The binder covers a mostly helical surface of an Arc family DNA-binding protein from Rhodospirillales, where a small hydrophobic patch lies among charged and polar side chains.

Target sequence: MTNEQKSEMVWAVRGIPDDVRRAVVERAKTEGRTVGAWVTEALRNALESNALDAQIADLRRRVELLEGLRLRGES

The starting binder is a nanobody, numbered sequentially along its chain: QVQLQESGGGLVQPGGSLRLSCAASGFTFGRYPMRWYRQAPGEEREFVAFINFKGTRTNYADSVKGRFTISRDNGKNTLYLQMNSLKPEDTAVYFCVADLSILDESWGQGTQVTVSS

Modelled complex:
Amino acid sequence: MTNEQKSEMVWAVRGIPDDVRRAVVERAKTEGRTVGAWVTEALRNALESNALDAQIADLRRRVELLEGLRLRGES
Amino acid sequence: QVQLQESGGGLVQPGGSLRLSCAASGFTFGRYPMRWYRQAPGEEREFVAFINFKGTRTNYADSVKGRFTISRDNGKNTLYLQMNSLKPEDTAVYFCVADLSILDESWGQGTQVTVSS
């Protein structure tokens, strides 16, 4: 097996307000997790929530279209 | 207004079990991660368990792994903590916590769990 030791991908991010960064560090410490693991879960939650919002919006648009077609009595 | 109401605490002997419930209202419960914390007399609050909004990912403090199980029923807006093999060191007030954002946590009033030896 190769001895290639790759750390997890380093992701340098600029522009995070200091209060947010400190809160994240403290919450990760409280949970006994690395900052990276804690942030990963928060990002997964956000991505999964956004995906659900998009599905709901798409379904709403499709229902509105179908109800519009039904009301106009498509001929 | 966010409301979190814990229940199910009580007095139990070592090795016993309890199931805590947390009834949630005032927010869309199924869209947010939830946590349990506990606080023993004279101690700081301690993380116990985490569950994501879907209920598909969980995390536990090392002190409770294998004994406690966090779960949720998004249809009933309820969070649970099944506590098995209880020890005297599990004696604490247990808090249900809603993680509305990184800077905005809502806490219940807590339920007392006492494990007498």

At the outset, the binder's CDR3 lies against target D19, V20, V24, R27 and W38, and its framework meets target T30 and E31. CDR2 faces the target helix running through E41, R44, N45 and E48, and CDR1 reaches along it to S49, L52 and D53. Mutations always refer to the binder. All structures and binding outcomes here come from computation, with nothing measured.

The first variant, K54->Y + L103->F + E105->Y, is expected to help. In CDR3, F103 keeps the leucine's contacts with target D19 and V20 and extends to A23, which binder I102 now also touches. Y105 gives up the glutamate's salt bridge to target R27 but still lies against it and hydrogen-bonds to target E31. In CDR2, Y54 rests on target E48 as the lysine did. Broader packing may outweigh the lost charge pairing, which includes binder D99's bridge to R27. All three mutations enter the current lead.

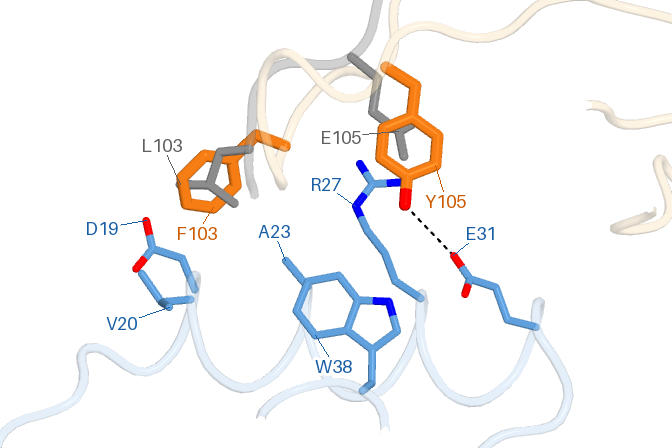
L103->F and E105->Y near target D19, V20, A23, R27 and E31, with old side chains gray, new ones orange and target residues blue. Throughout, dashed lines are the polar contacts of just the one model drawn; the text goes by what most predictions agree on, which may be fewer bonds.

Y54->L + F103->L + Y105->K is expected to hurt. L54 still meets target E48, but L103 only grazes target D19 and A23, and binder I102 loses A23. K105 drops the hydrogen bond to target E31 and puts a positive charge beside target R27. Thinner packing and repulsion probably cost more than is recovered by the return of binder D99's salt bridge. The lead stands.

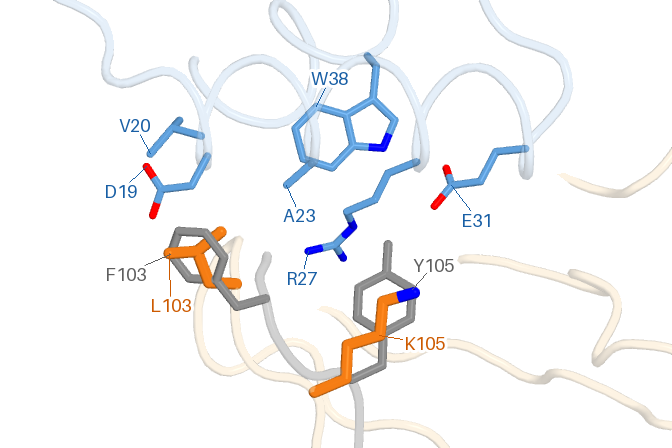
F103->L and Y105->K beside target D19, V20, A23 and R27.

With R35->N + F50->N + D104->K, the mutations are expected to help. In CDR1, N35 abandons the arginine's salt bridge to target E31, while in CDR2, N50 hydrogen-bonds to E31 in place of the phenylalanine's packing on target E41. CDR3 position 104 goes from brushing target R27 to no stable contact. Elsewhere, binder Y37 and F47 settle onto target T30 and binder R57 gains a hydrogen bond to target N45, although binder I102 loses target V20 and binder Y105 loses its bond to E31. Smaller side chains at 35 and 50 may let the framework sit closer. This becomes the current lead.

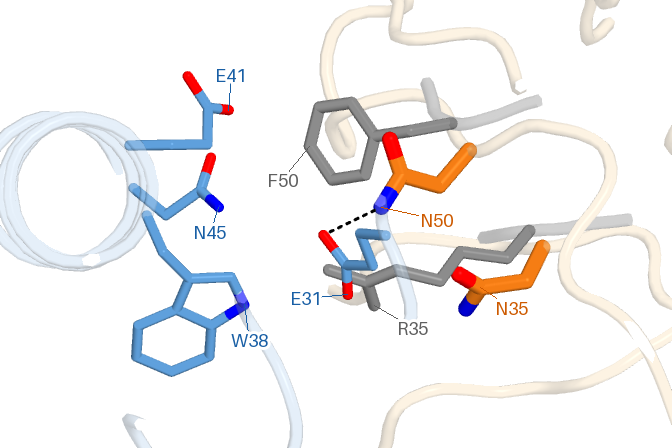
F50->N and R35->N with target E31, W38, E41 and N45.

N52->D + Y54->W + R57->Y, all in CDR2, is expected to hurt badly, and no reliable binding pose emerges. In the lead, R57 forms salt bridges with target E41 and E48, N52 skims the same residues, and Y54 rests on E48. Removing a positive charge and adding a negative one plausibly makes the loop a poor match for these glutamates.

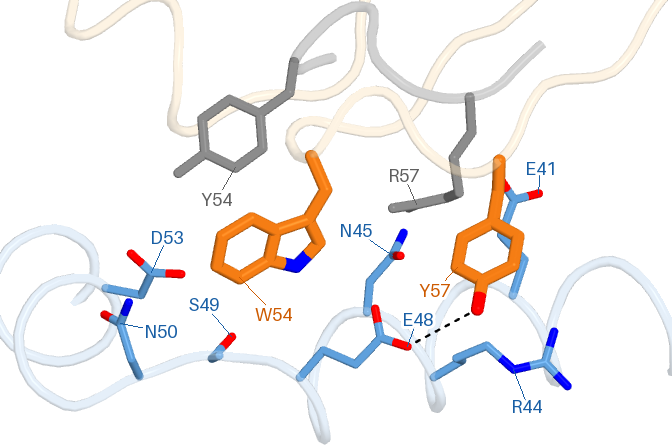
R57->Y and Y54->W facing target E41, R44, N45 and E48.

R31->K + I102->L + F103->H is also expected to hurt severely, leaving the binder without a dependable placement. The lead's R31, in CDR1, hydrogen-bonds to the side chain and backbone of target S49, lies on L52 and pairs with D53. Lysine keeps the charge but lacks arginine's broad hydrogen-bonding head. Leucine changes the branching that I102 presents to target A23, V24 and W38, and histidine makes 103 more polar. Any of these could matter.

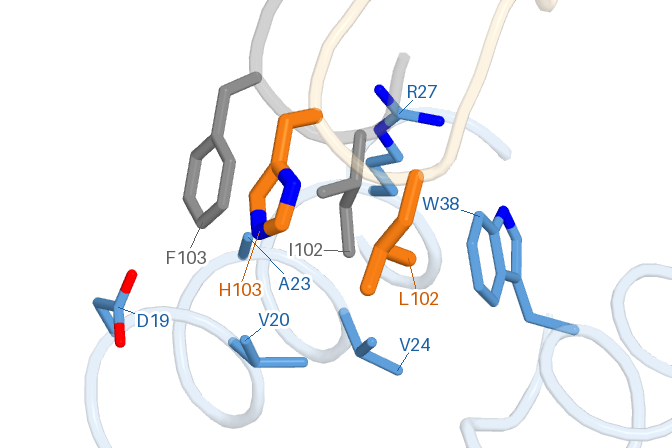
I102->L and F103->H by target V20, A23, V24 and W38.

For R31->L + N59->D + F103->D, the mutations are expected to hurt greatly, and the model cannot place the binder with confidence. Leucine cannot supply R31's polar bonds, and aspartate at 103 would put a negative charge near target D19. In CDR2, the lead's N59 hydrogen-bonds to the backbone of target E31 and leans on target R33; aspartate lacks its side-chain donor.

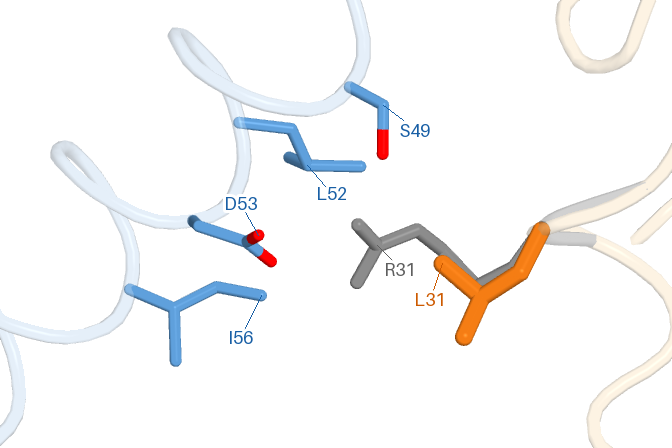
R31->L laid onto the lead's pose, near target S49, L52 and D53.

N50->S + N52->F + S101->P is expected to hurt heavily and yields no trustworthy pose. Serine may be too short for binder N50's bond to target E31, and phenylalanine brings bulk close to target E41, N45 and E48. S101 hardly touches target R27, but proline could bend CDR3 just before I102, whose backbone bonds to that arginine.

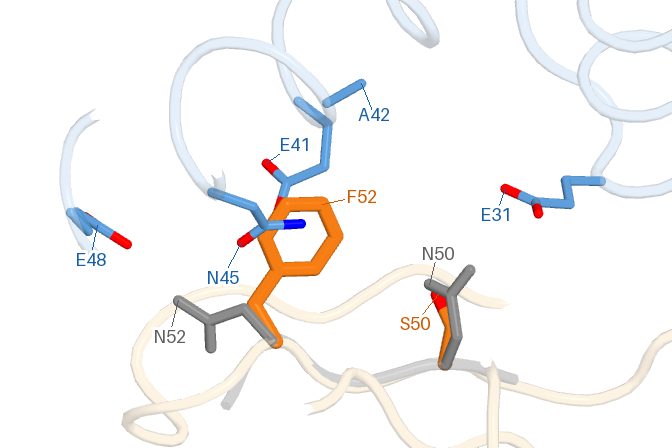
N52->F and N50->S laid onto the lead's pose, near target E31, E41, N45 and E48.

The combination Y54->F + F103->G + Y105->F is expected to hurt a great deal, with no settled arrangement of the complex. The tyrosines, which lie on target E48 and R27 in the lead, lose only their hydroxyls. Glycine removes the whole ring covering target D19, V20 and A23 and loosens the loop, making it the likeliest cause, though it is not tested alone.

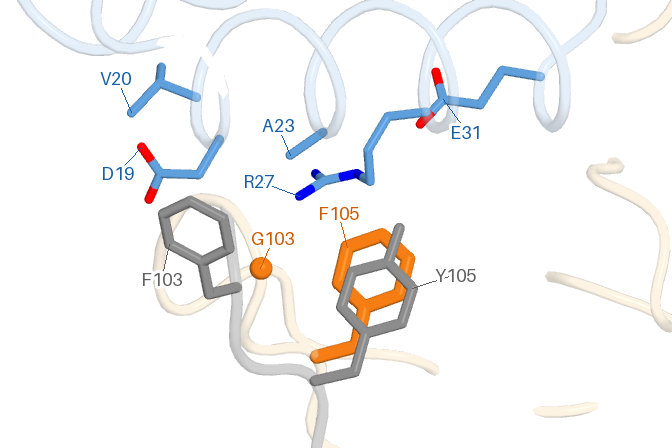
F103->G and Y105->F next to target D19, V20, A23 and R27.

R31->L + F103->D + Y105->F is expected to hurt sharply, and the pose is again unresolved. It repeats an earlier pair of mutations, this time with binder N59 intact. The shared result points toward losing R31's bonds to target S49 and D53, putting an acid near target D19, or both.

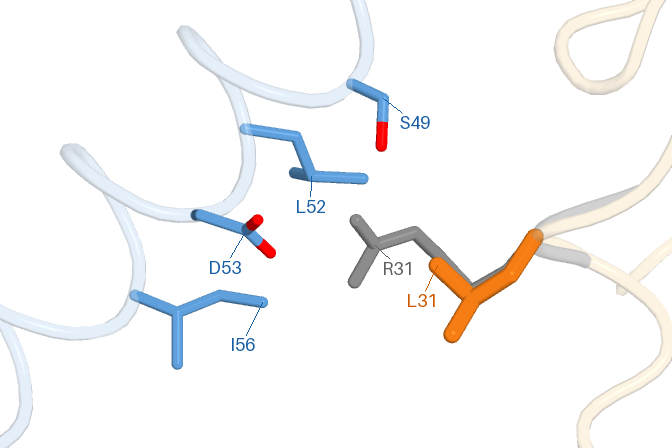
R31->L set on the lead's pose beside target S49, L52, D53 and I56.

Next, R31->Y + N59->D + F103->S is expected to hurt substantially, giving no credible pose. Tyrosine could lie on target L52 but cannot form a salt bridge with D53. Serine offers little surface to target V20 and A23, and D59 may again forfeit the bond to target E31's backbone.

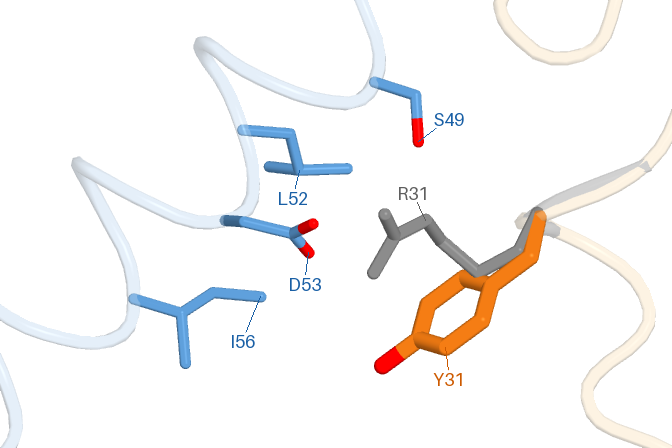
R31->Y superimposed on the lead's pose, with target S49, L52 and D53.

P33->Y + R57->K + Y105->F is expected to hurt badly, and the binder's position becomes uncertain. CDR1's P33 only brushes target N45, so a tyrosine may crowd the site or alter the loop. Lysine at 57 keeps the charge but may not span target E41, N45 and E48 as arginine does. F105 retains a ring that could lie on target R27.

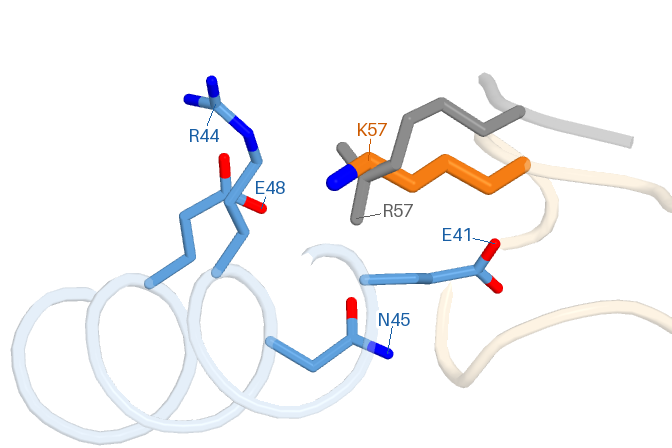
R57->K opposite target E41, R44, N45 and E48.

R57->G + D99->E + F103->Y is expected to hurt greatly, although a pose is retained. G57 loses the salt bridges to target E41 and E48 and scarcely touches E41. In CDR3, E99 trades the aspartate's bridge to target R27 for a position near the like-charged target E31. Y103 keeps target A23 but loses D19 and V20. Binder N52 gains a hydrogen bond to target E41 and binder Y54 reaches target R44, apparently too little to compensate.

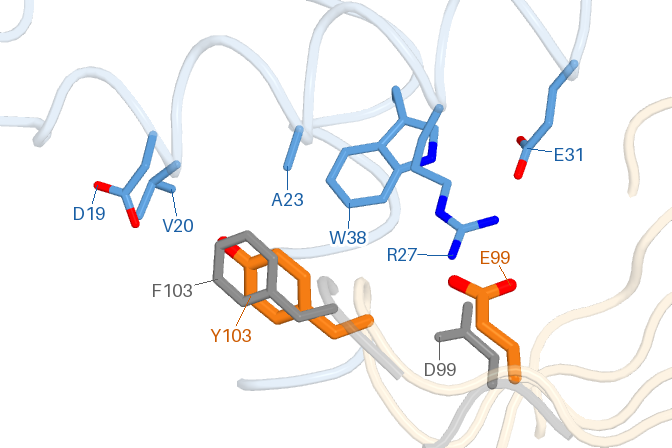
F103->Y and D99->E among target D19, V20, A23, R27 and E31.

Y54->W + I102->V + F103->K is expected to hurt, though less drastically. W54 keeps target E48 and adds target L52. V102 preserves the isoleucine's packing on target A23, V24 and W38 and its backbone bond to R27. K103 forms a salt bridge with target D19 and touches A23, but leaves V20. The new charge pair may be a poor exchange for hydrophobic cover, and the smaller valine may contribute too.

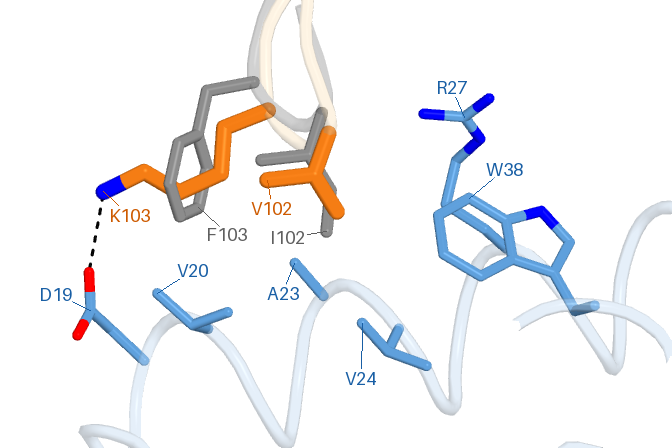
I102->V and F103->K against target D19, V20, A23, V24 and W38.

R31->H + P33->L + Y105->S is expected to hurt severely. H31 holds none of the arginine's contacts with target S49, L52 and D53, S105 lets go of target R27, and L33 skims target N45 much as proline did. Binder N52 picks up a hydrogen bond to target E48 and binder Y54 meets target L52, but the losses at 31 and 105 probably dominate.

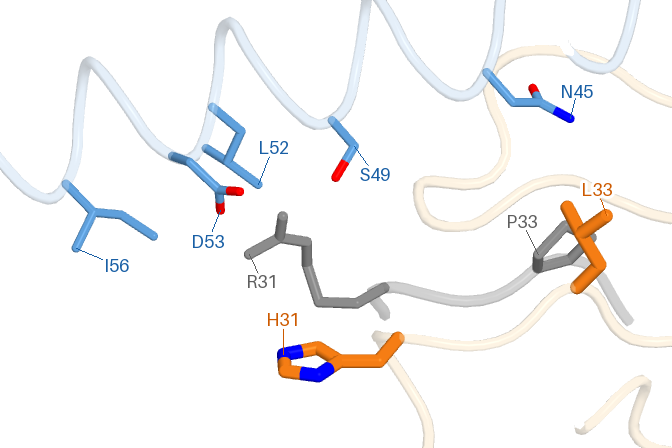
R31->H and P33->L near target N45, S49, L52 and D53.

With R57->N + I102->W + Y105->Q, the changes are expected to hurt heavily, and no convincing pose is found. Neutral asparagine cannot replace the salt bridges to target E41 and E48. Tryptophan may be too large for the space by target V24 and W38, and glutamine removes the ring lying on target R27.

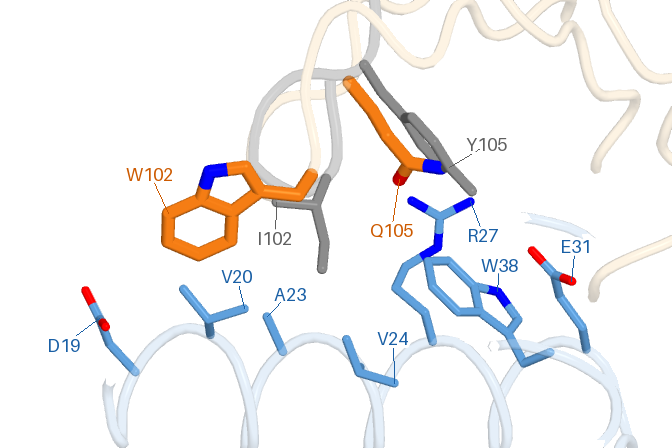
I102->W and Y105->Q with target A23, V24, R27 and W38.

R31->Y + P33->T + I102->Q is expected to hurt a great deal, leaving the docking in doubt. Tyrosine again removes the charge facing target D53, and threonine may relax CDR1. Glutamine would bring a polar amide onto target A23, V24 and W38, where it would probably find few bonding partners.

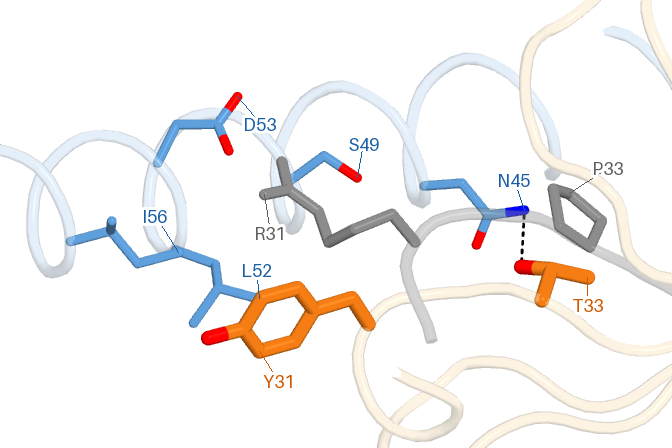
R31->Y and P33->T beside target N45, S49, L52 and D53.

N52->Y + Y54->N + I102->Q is likewise expected to hurt sharply, with no firm pose. Here binder R31 and R57 are both intact, so they do not suffice to hold the modelled interface. Glutamine on the hydrophobic patch is again a suspect, but moving CDR2's ring from 54 to 52 could also disturb the fit around target E48.

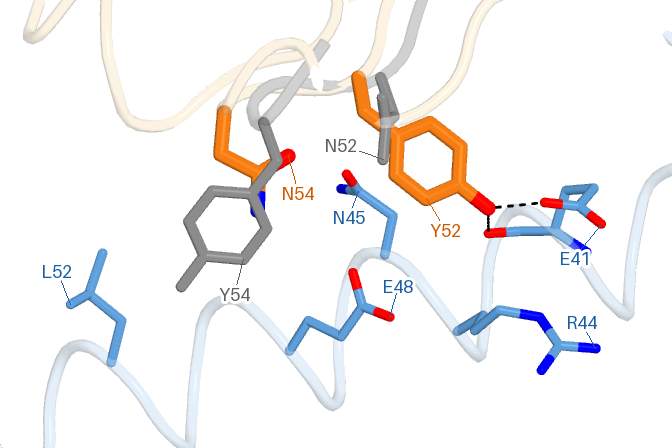
N52->Y and Y54->N facing target E41, R44, N45 and E48.

P33->G + N52->T + I102->A is expected to hurt greatly, and the complex takes no reliable shape. Binder P33 and N52 make only glancing contacts, though they may support their loops. Alanine would leave much of the space against target V24 and W38 empty, a plausible but unisolated cause.

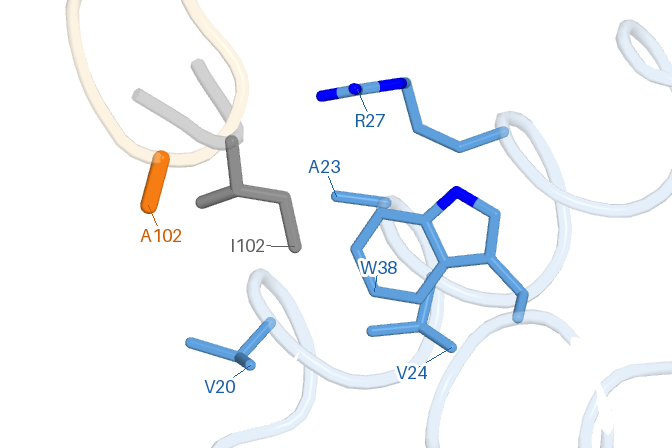
I102->A laid onto the lead's pose, near target A23, V24, R27 and W38.

The best design overall is the third variant, carrying R35->N + F50->N + K54->Y + L103->F + D104->K + E105->Y. It is predicted to bind far better than the start, with moderate confidence in the modelled interface.

Final sequence: QVQLQESGGGLVQPGGSLRLSCAASGFTFGRYPMNWYRQAPGEEREFVANINFYGTRTNYADSVKGRFTISRDNGKNTLYLQMNSLKPEDTAVYFCVADLSIFKYSWGQGTQVTVSS

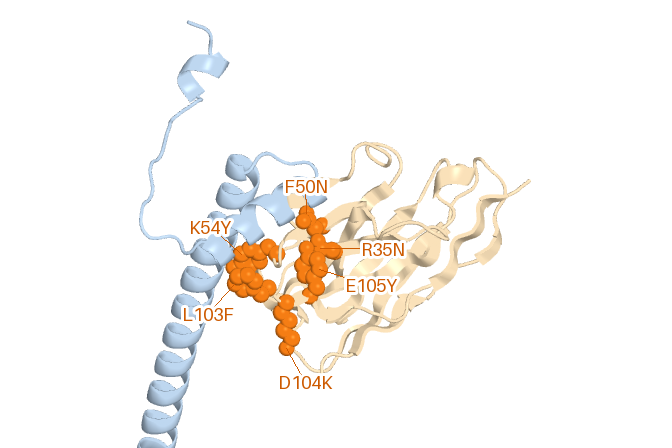
The whole final complex, with the target pale blue, the binder pale orange and side chains that differ from the start as orange spheres.

Because mutations always come in groups, each position's preference is an inference. The predictions favor hydrophobic cover from CDR3: isoleucine at 102 against target A23, V24 and W38, and phenylalanine at 103 across target D19, V20 and A23. Target R27 is best served by the binder's D99 salt bridge, the backbone of 102 and a tyrosine at 105.

They also favor arginine at binder 31, for target S49 and D53, and at binder 57, for target E41, N45 and E48; every variant replacing either, even with lysine, is expected to hurt badly. Between the loops, the favored arrangement has asparagines at binder 35, 50 and 59, the latter two bonding to target E31, with binder Y37 and F47 on target T30 and binder F53 and Y54 on target E48. The predictions argue against small or polar residues at 102 and 103, oversized ones at 102, added acids near target D19, E31, E41 or E48, and a positive charge at 105 beside target R27.